# A nanobody against a DUF4259 domain-containing protein

The target is a DUF4259 domain-containing protein from a Deltaproteobacteria bacterium.

Target sequence: MGAWGEGPFDNDRALDWLGDLASAPDLGFIREALALAVGDPDAPEYLDSADAAAAIAAAEIVAALQGYARFPLPDNAVKWLMDHCELPGGPLVPLAREAVTRVLTSSELQELWAESATYEAWKAETEGLLRRLVAP

Starting nanobody, numbered sequentially along the chain: QVQLQESGGGLVQAGGSLRLSCAASGSIRNIKAAGWYRQAPGKEREQVAGIFGQGLTYYADSVKGRFTISRDNDTVYLQMNSLKPEDTAVYYCAAKVRLRDPDGRILEYWGQGTQVTVSS

Predicted complex (target, then binder):
């Protein structure tokens, strides 16, 4: 996965995921990315870096719907939010918090960042996202 | 209940500037998103710029670097610089607004439009 920074959209997978989000008419595509990252606790599977990156991107959109957007966001994320800001993001907050927590504690993305000199920057960004996912 | 009123249109020479304003009035809790759209004769309406929340902005490729959207409370602005004859259109403001009603509904409102004409 190509990455050039610690931010949630500083990688190819997150930008590709946003490209696919552009045509989504509802919250389903967002929910799907979050649910995949959470997985089935009775049949745990490894959370690879691509699915983790997509889940972080999806969680950022949920935070934005709830009024806690990061600044800046990519143009196509802003356009999607403008077009769909009436959709109820609140019910997705628990799932988003669970997905981000799993990325932070049990994912290939966390493992790769943990070997990097900039791990603390990535961790701070991602923990900041978790704090912006305020319960409804 | 909510009305959007555009102003600031007119006739301008190519290379010139105009500043459009969109004033929202009525029972408004907050504006969630707002944008500027334009429609030239015989063409479909297109979004030229948008603003979401506190200041996240979107621009169509055809106006990037020339147009700037901004807001101040319930007024939304479009600063248009380096205008070209191709920018000639009726410009519309639209906004998604959270109402002050008990349900806090988010509804979309449109202005009546303001003409911008760029002469060569």
């Amino acid at each position: 996965m190509g990455a050039w920074g610690e931010g949630p959209f500083d990688n190819d997978r997150a930008l590709d995921w946003l490209g696919d989000l552009a045509s989504a008419p509802d919250l389903g595509f967002i929910r799907e990315a979050l649910a995949l990252a959470v997985g089935d606790p009775d049949a745990p599977e490894y959370l690879d870096s691509a699915d983790a990156a997509a889940a972080i991107a999806a969680a950022e959109i949920v935070a934005a719907l709830q009024g806690y957007a990061r600044f800046p966001l990519p143009d196509n994320a802003v356009k999607w939010l403008m077009d769909h800001c009436e959709l109820p993001g609140g019910p997705l907050v628990p799932l988003a918090r669970e997905a981000v927590t799993r990325v932070l504690t049990s994912s290939e993305l966390q493992e790769l960042w943990a070997e990097s000199a900039t791990y603390e920057a990535w961790k701070a960004e991602t923990e900041g996202l978790l704090r912006r996912l305020v319960a409804p | 209940q909510v009305q959007l009123q555009e102003s600031g249109g007119g006739l301008v020479q190519a290379g010139g500037s105009l500043r459009l304003s969109c004033a929202a009035s009525g029972s408004i809790r907050n504006i969630k998103a707002a944008g500027w759209y334009r429609q030239a004769p015989g063409k479909e309406r297109e979004q030229v710029a948008g603003i979401f929340g506190q200041g996240l902005t979107y621009y169509a490729d055809s106006v990037k670097g020339r147009f700037t959207i901004s807001r101040d409370n319930d007024t939304v602005y479009l600063q248009m610089n380096s205008l070209k004859p191709e920018d000639t259109a009726v410009y519309y403001c639209a906004a998604k607004v959270r109402l002050r009603d008990p349900d806090g509904r988010i509804l979309e409102y449109w202005g009546q439009g303001t003409q911008v004409t760029v002469s060569s």

All structures and binding changes here come from a computer's assessment of each variant's interface, not from measurement.

## CDR2 and the target stretch from Arg70 to Lys79

The first candidate swaps binder Leu56 to Asn in CDR2, and the modelled interface improves. Leucine lay against target Phe71, Pro72, Leu73 and Val78. Asparagine keeps the contacts with Leu73 and Val78 and adds hydrogen bonds to the backbone of Arg70 and Leu73. Loops often leave backbone groups available, and a short amide probably satisfies them in a way leucine cannot. Although binder Phe52 loses touch with target Met82, this candidate becomes the current lead.

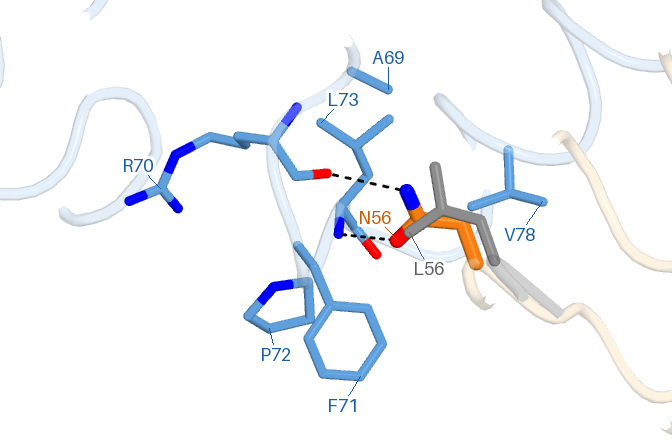
Leu56 to Asn beside target Arg70, Phe71, Leu73 and Val78, with the old side chain gray, the new one orange and target residues blue. Each close-up shows one of several predicted models, with close polar atoms joined by dashes; the text counts only contacts that most of the models share.

Swapping binder Gly55 to Val together with Asp101 to Glu is predicted to be advantageous. Glycine only grazed target Phe71, whereas valine rests a nonpolar side chain against it. Position 101, in CDR3, has no steady contact with the target as either acid. Valine is the likelier source of the gain, but neither swap is tested alone. Both join the current lead.

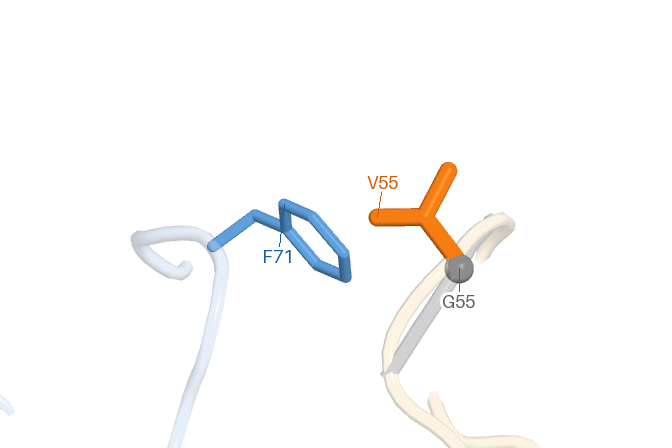
Gly55 to Val beside target Phe71.

With binder Tyr58 to Ile, the modelled interface improves. Tyrosine contacted target Asp75 and Lys79; isoleucine keeps those and also meets Val78 and Met82. A compact, branched hydrocarbon may fit this helical surface better than a flat ring. The hydrogen bond from binder Gln47 to target Lys79 disappears, yet the swap is carried forward into the current lead.

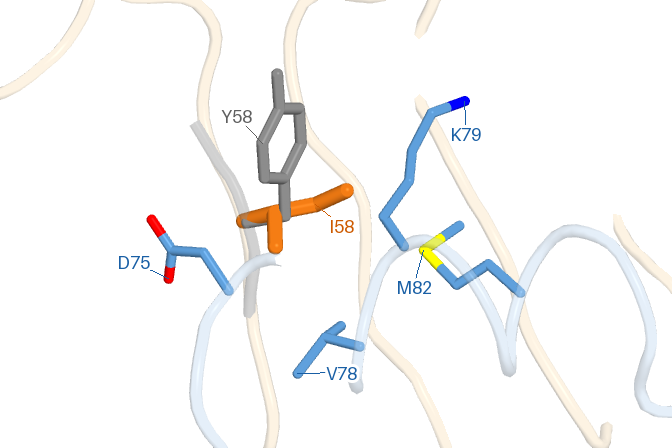
Tyr58 to Ile among target Asp75, Val78, Lys79 and Met82.

## The surface around target Met82

Binder Gly50 to Thr is predicted to be severely damaging. Threonine presses on target Met82, which glycine hardly reached, and binder Lys32 and Ile106 pick up contacts with target Cys85. However, binder Asn56 loses its hydrogen bond to the backbone of target Arg70, and binder Lys96 loses its bond to that of Asp83. These distant losses suggest that the added side chain shifts the whole nanobody. Gly50 stays.

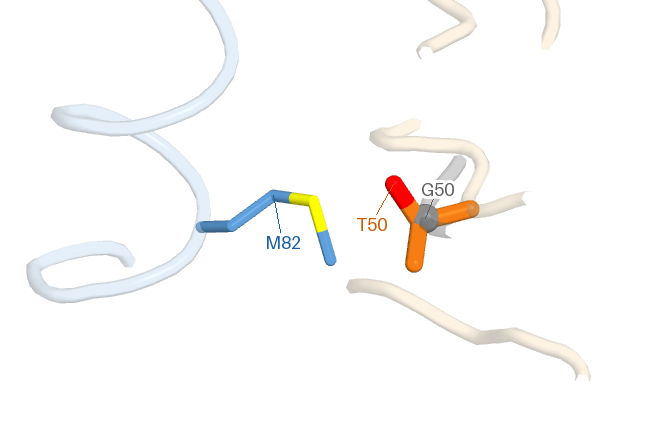
Gly50 to Thr next to target Met82.

The next candidate pairs binder Ile51 to Phe with Ile58 to Thr, and the modelled interface deteriorates. Position 51 stays marginal, brushing target Met82 before and both Val78 and Met82 after. Threonine hydrogen-bonds to the backbone of target Asp75 and still touches Val78, but gives up Lys79 and Met82.

Binder Gln47 now contacts Met82, while binder Phe52, which touches it again in the current lead, lets go. Binder Lys32 also loses the lead's hydrogen bond to the backbone of target Leu65. Either reduced nonpolar contact at 58 or extra bulk at 51 could be responsible, and neither swap is kept.

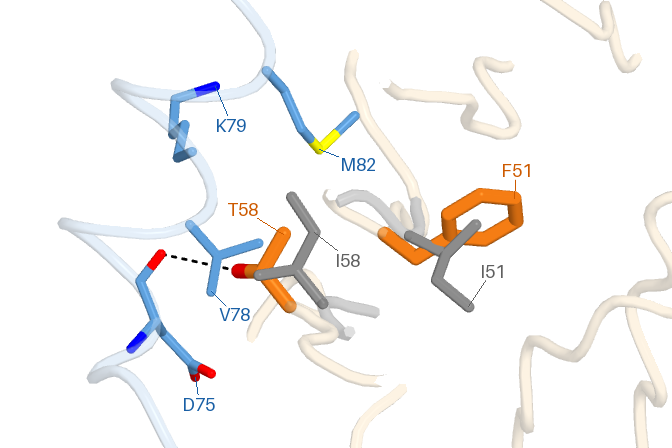
Ile58 to Thr and Ile51 to Phe near target Asp75, Val78, Lys79 and Met82.

Binder Ile58 to Val is predicted to be tolerated, with essentially no change. One carbon shorter, valine holds on to target Asp75, Val78 and Lys79 but no longer reaches Met82. That contact thus seems dispensable here, and the branched, nonpolar character shared by both residues may matter more. The current lead retains Ile58.

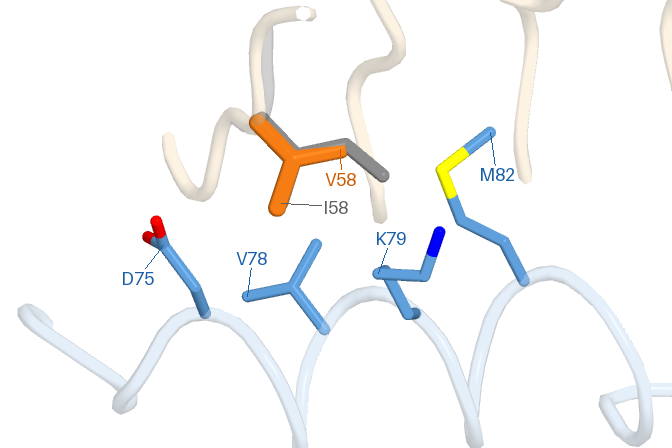
Ile58 to Val among target Asp75, Val78, Lys79 and Met82.

When binder Phe52 is swapped to Met, the modelled interface deteriorates sharply. The ring spans a largely hydrophobic patch of target Ala64, Ala69, Leu81, Met82 and Cys85. Methionine misses both alanines, and the bond from binder Asn56 to the target Arg70 backbone is lost too. A slender, flexible chain apparently cannot fill the site as a broad ring does, so Phe52 remains.

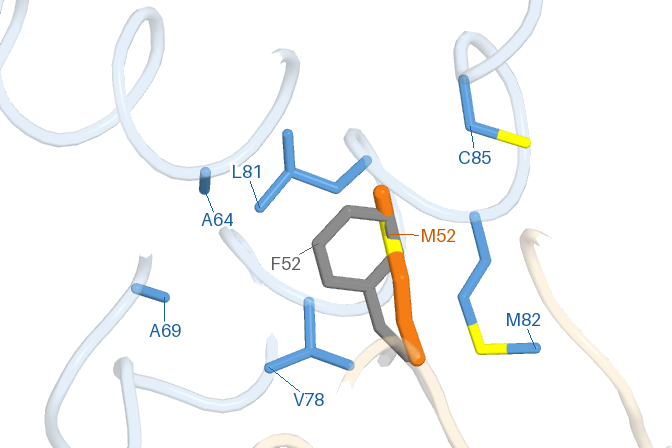
Phe52 to Met near target Ala64, Ala69, Leu81, Met82 and Cys85.

Combining binder Ala33 to Ser with Lys96 to Arg is predicted to be highly damaging. Serine, in CDR1, touches target Met82 as alanine did, but brings a polar hydroxyl to a nonpolar neighbour. Lysine, in CDR3, hydrogen-bonded to the backbone of target Met82 and Asp83, contacted Cys85 and formed a salt bridge with Glu86. Arginine preserves most of this and leans on Asp83, but loses the bond to Met82.

Its broad guanidinium group may suit the end of this helix less well than lysine's small ammonium group, though the serine could also be at fault. Both swaps are dropped.

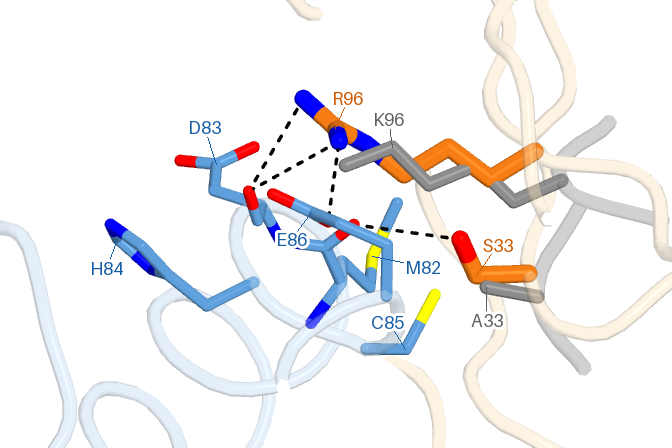
Lys96 to Arg and Ala33 to Ser beside target Met82, Asp83, Cys85 and Glu86.

Under binder Gly50 to Lys, the modelled interface deteriorates greatly. Lysine makes the contact with target Met82 that glycine nearly lacked, binder Lys32 reaches target Cys85, and binder Val55 reaches target Ala69. As with threonine, the hydrogen bonds to the target backbone at Arg70 and Asp83 break, and binder Ile58 also leaves target Asp75. Crowding is again a plausible cause, and the current lead stands.

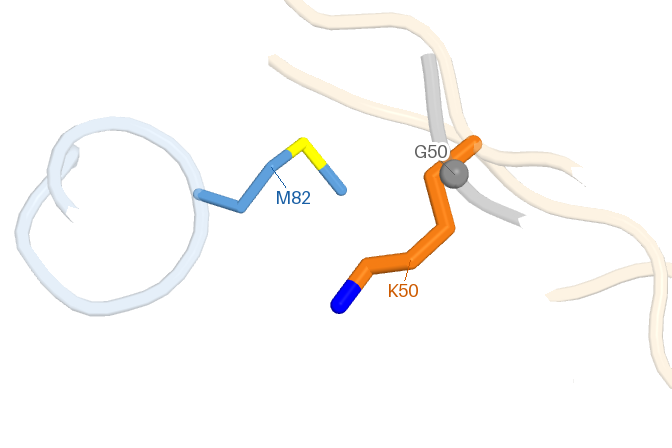
Gly50 to Lys next to target Met82.

A candidate carrying binder Gly50 to Leu and Val55 to Phe is predicted to be severely damaging. Leucine settles against target Met82, while the new phenylalanine contacts target Arg70 instead of valine's partner, Phe71. Binder Lys32 gains target Cys85 and binder Asn56 gains target Pro72, but the same backbone bonds to Arg70 and Asp83 vanish. This resembles the single swaps at 50, so it says little about phenylalanine at 55. Neither is adopted.

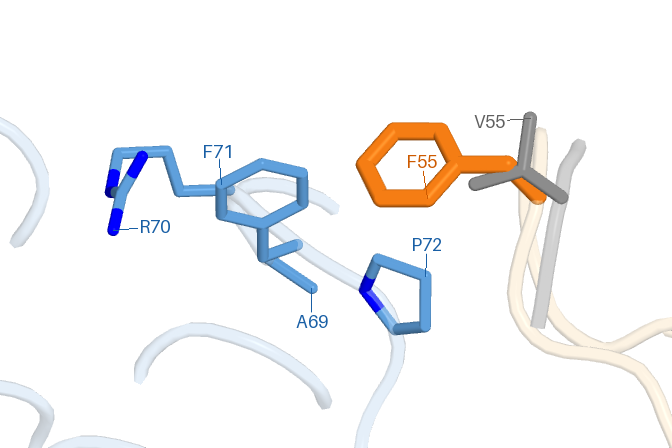
Val55 to Phe near target Ala69, Arg70, Phe71 and Pro72.

Binder Phe52 to Val, made alongside Asn56 to Leu, causes the modelled interface to deteriorate markedly. Valine retains only target Leu81 and Met82 from the ring's patch. Leucine touches target Ala69, Leu73 and Val78, but its side chain cannot hydrogen-bond to the loop. A new contact between binder Lys32 and target Cys85 does not compensate. Earlier single swaps suggest that both changes cost something, and the current lead is unchanged.

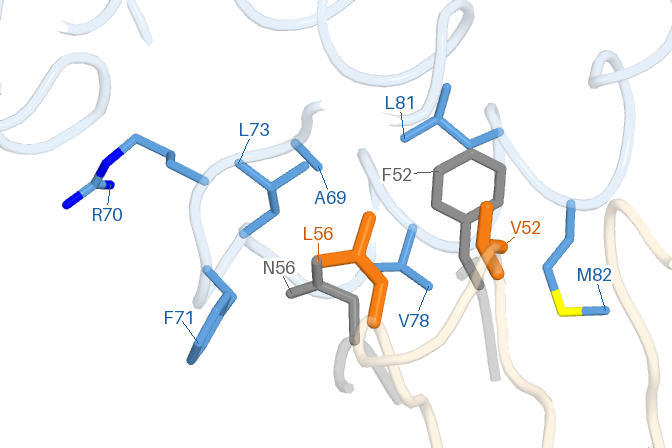
Asn56 to Leu and Phe52 to Val near target Arg70, Leu73, Val78, Leu81 and Met82.

Binder Gly50 to Glu is predicted to be highly damaging. Glutamate bears on target Met82 and binder Ile106 gains target Cys85, while the backbone bonds to target Arg70 and Asp83 fail once more. Polar, basic, nonpolar and acidic residues at 50 share this pattern, which points to a lack of room more than to any particular chemistry. Glycine is retained.

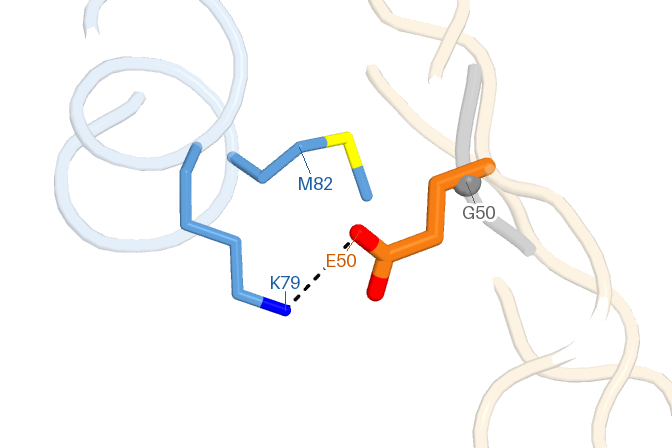
Gly50 to Glu near target Lys79 and Met82.

## CDR3 and target Glu86

With binder Lys96 to Tyr and Ile106 to Arg together, the modelled interface deteriorates drastically. No reliable binding arrangement emerges, so the new residues' contacts are unknown. The swaps remove both the lysine that bridged to target Glu86 and bonded to the nearby backbone, and the isoleucine that lay against Glu86. Losing lysine's network is a reasonable explanation, but the effects cannot be separated. Both swaps are discarded.

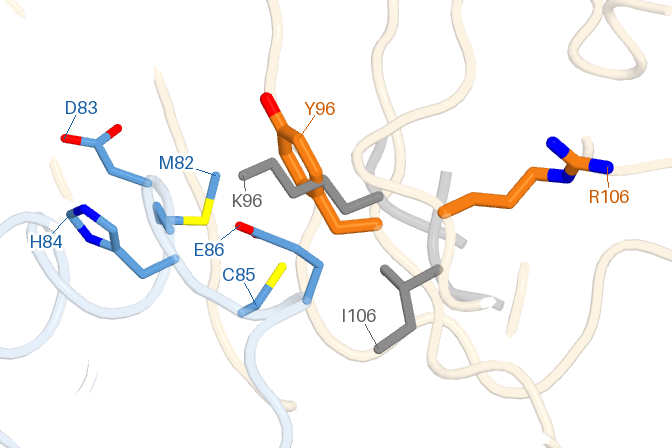
Lys96 to Tyr and Ile106 to Arg, with target Met82, Asp83, Cys85 and Glu86.

## The target loop around Phe71

Binder Asn56 to Lys is predicted to be severely damaging. The nanobody's placement becomes too uncertain to read contacts from. Asparagine bonded to the backbone of target Arg70 and Leu73 while fitting against Leu73 and Val78, and a long, charged chain probably cannot do the same in that space. Asn56 stays.

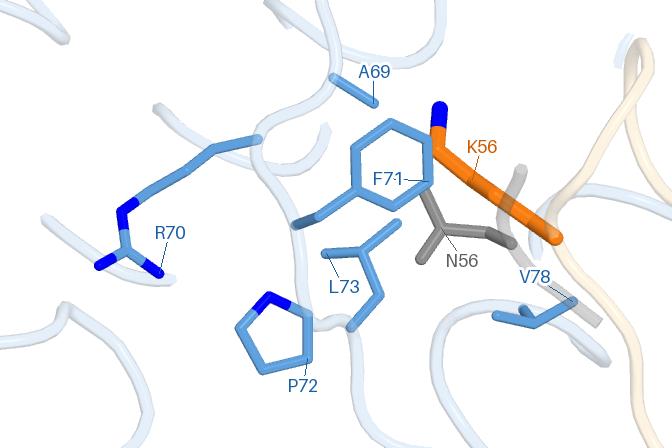
Asn56 to Lys, with target Arg70, Phe71, Leu73 and Val78.

Swapping binder Val55 to Leu is predicted to be tolerated, leaving the interface about as it was. Both side chains rest on target Phe71, and the extra carbon finds no new partner. The current lead keeps valine.

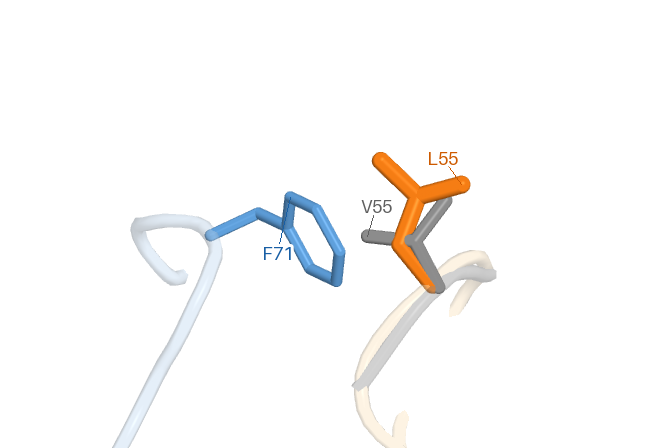
Val55 to Leu beside target Phe71.

## The whole interface

The best design overall carries Leu56 to Asn, Gly55 to Val, Asp101 to Glu and Tyr58 to Ile. Its interface is confidently modelled and is predicted to be far better than the starting one.

Final sequence: QVQLQESGGGLVQAGGSLRLSCAASGSIRNIKAAGWYRQAPGKEREQVAGIFGQVNTIYADSVKGRFTISRDNDTVYLQMNSLKPEDTAVYYCAAKVRLREPDGRILEYWGQGTQVTVSS

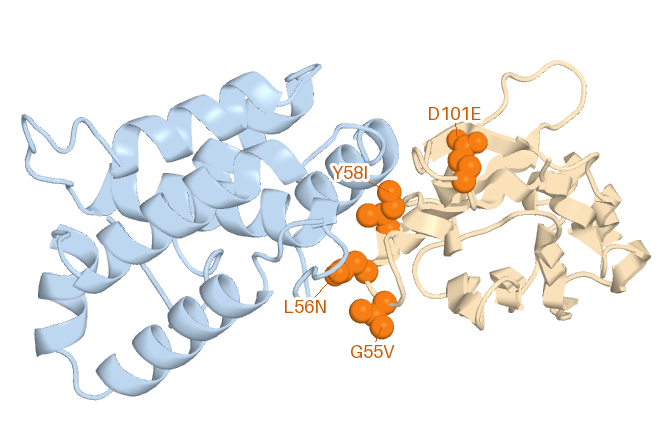
The final complex, with the target pale blue, the binder pale orange and side chains that differ from the start as orange spheres.

The predictions favor a broad aromatic ring at binder position 52, covering the hydrophobic patch around target Leu81, Met82 and Cys85. They favor asparagine at 56 for the backbone of target Arg70 and Leu73, isoleucine or valine at 58 against target Val78, and valine or leucine at 55 against target Phe71.

Binder Lys96, which ties target Glu86 to the nearby backbone, looks worth preserving along with Ala33 and Ile106, although these were changed only in pairs. Binder Lys32, bonded to the target Leu65 backbone, and binder Lys64, salt-bridged to target Asp75, also contribute contacts but were never varied.

The predictions argue against replacing binder Gly50, giving up the ring at 52, or placing leucine or lysine at 56. On this target, extra contact is a poor trade when it costs the hydrogen bonds to the backbone.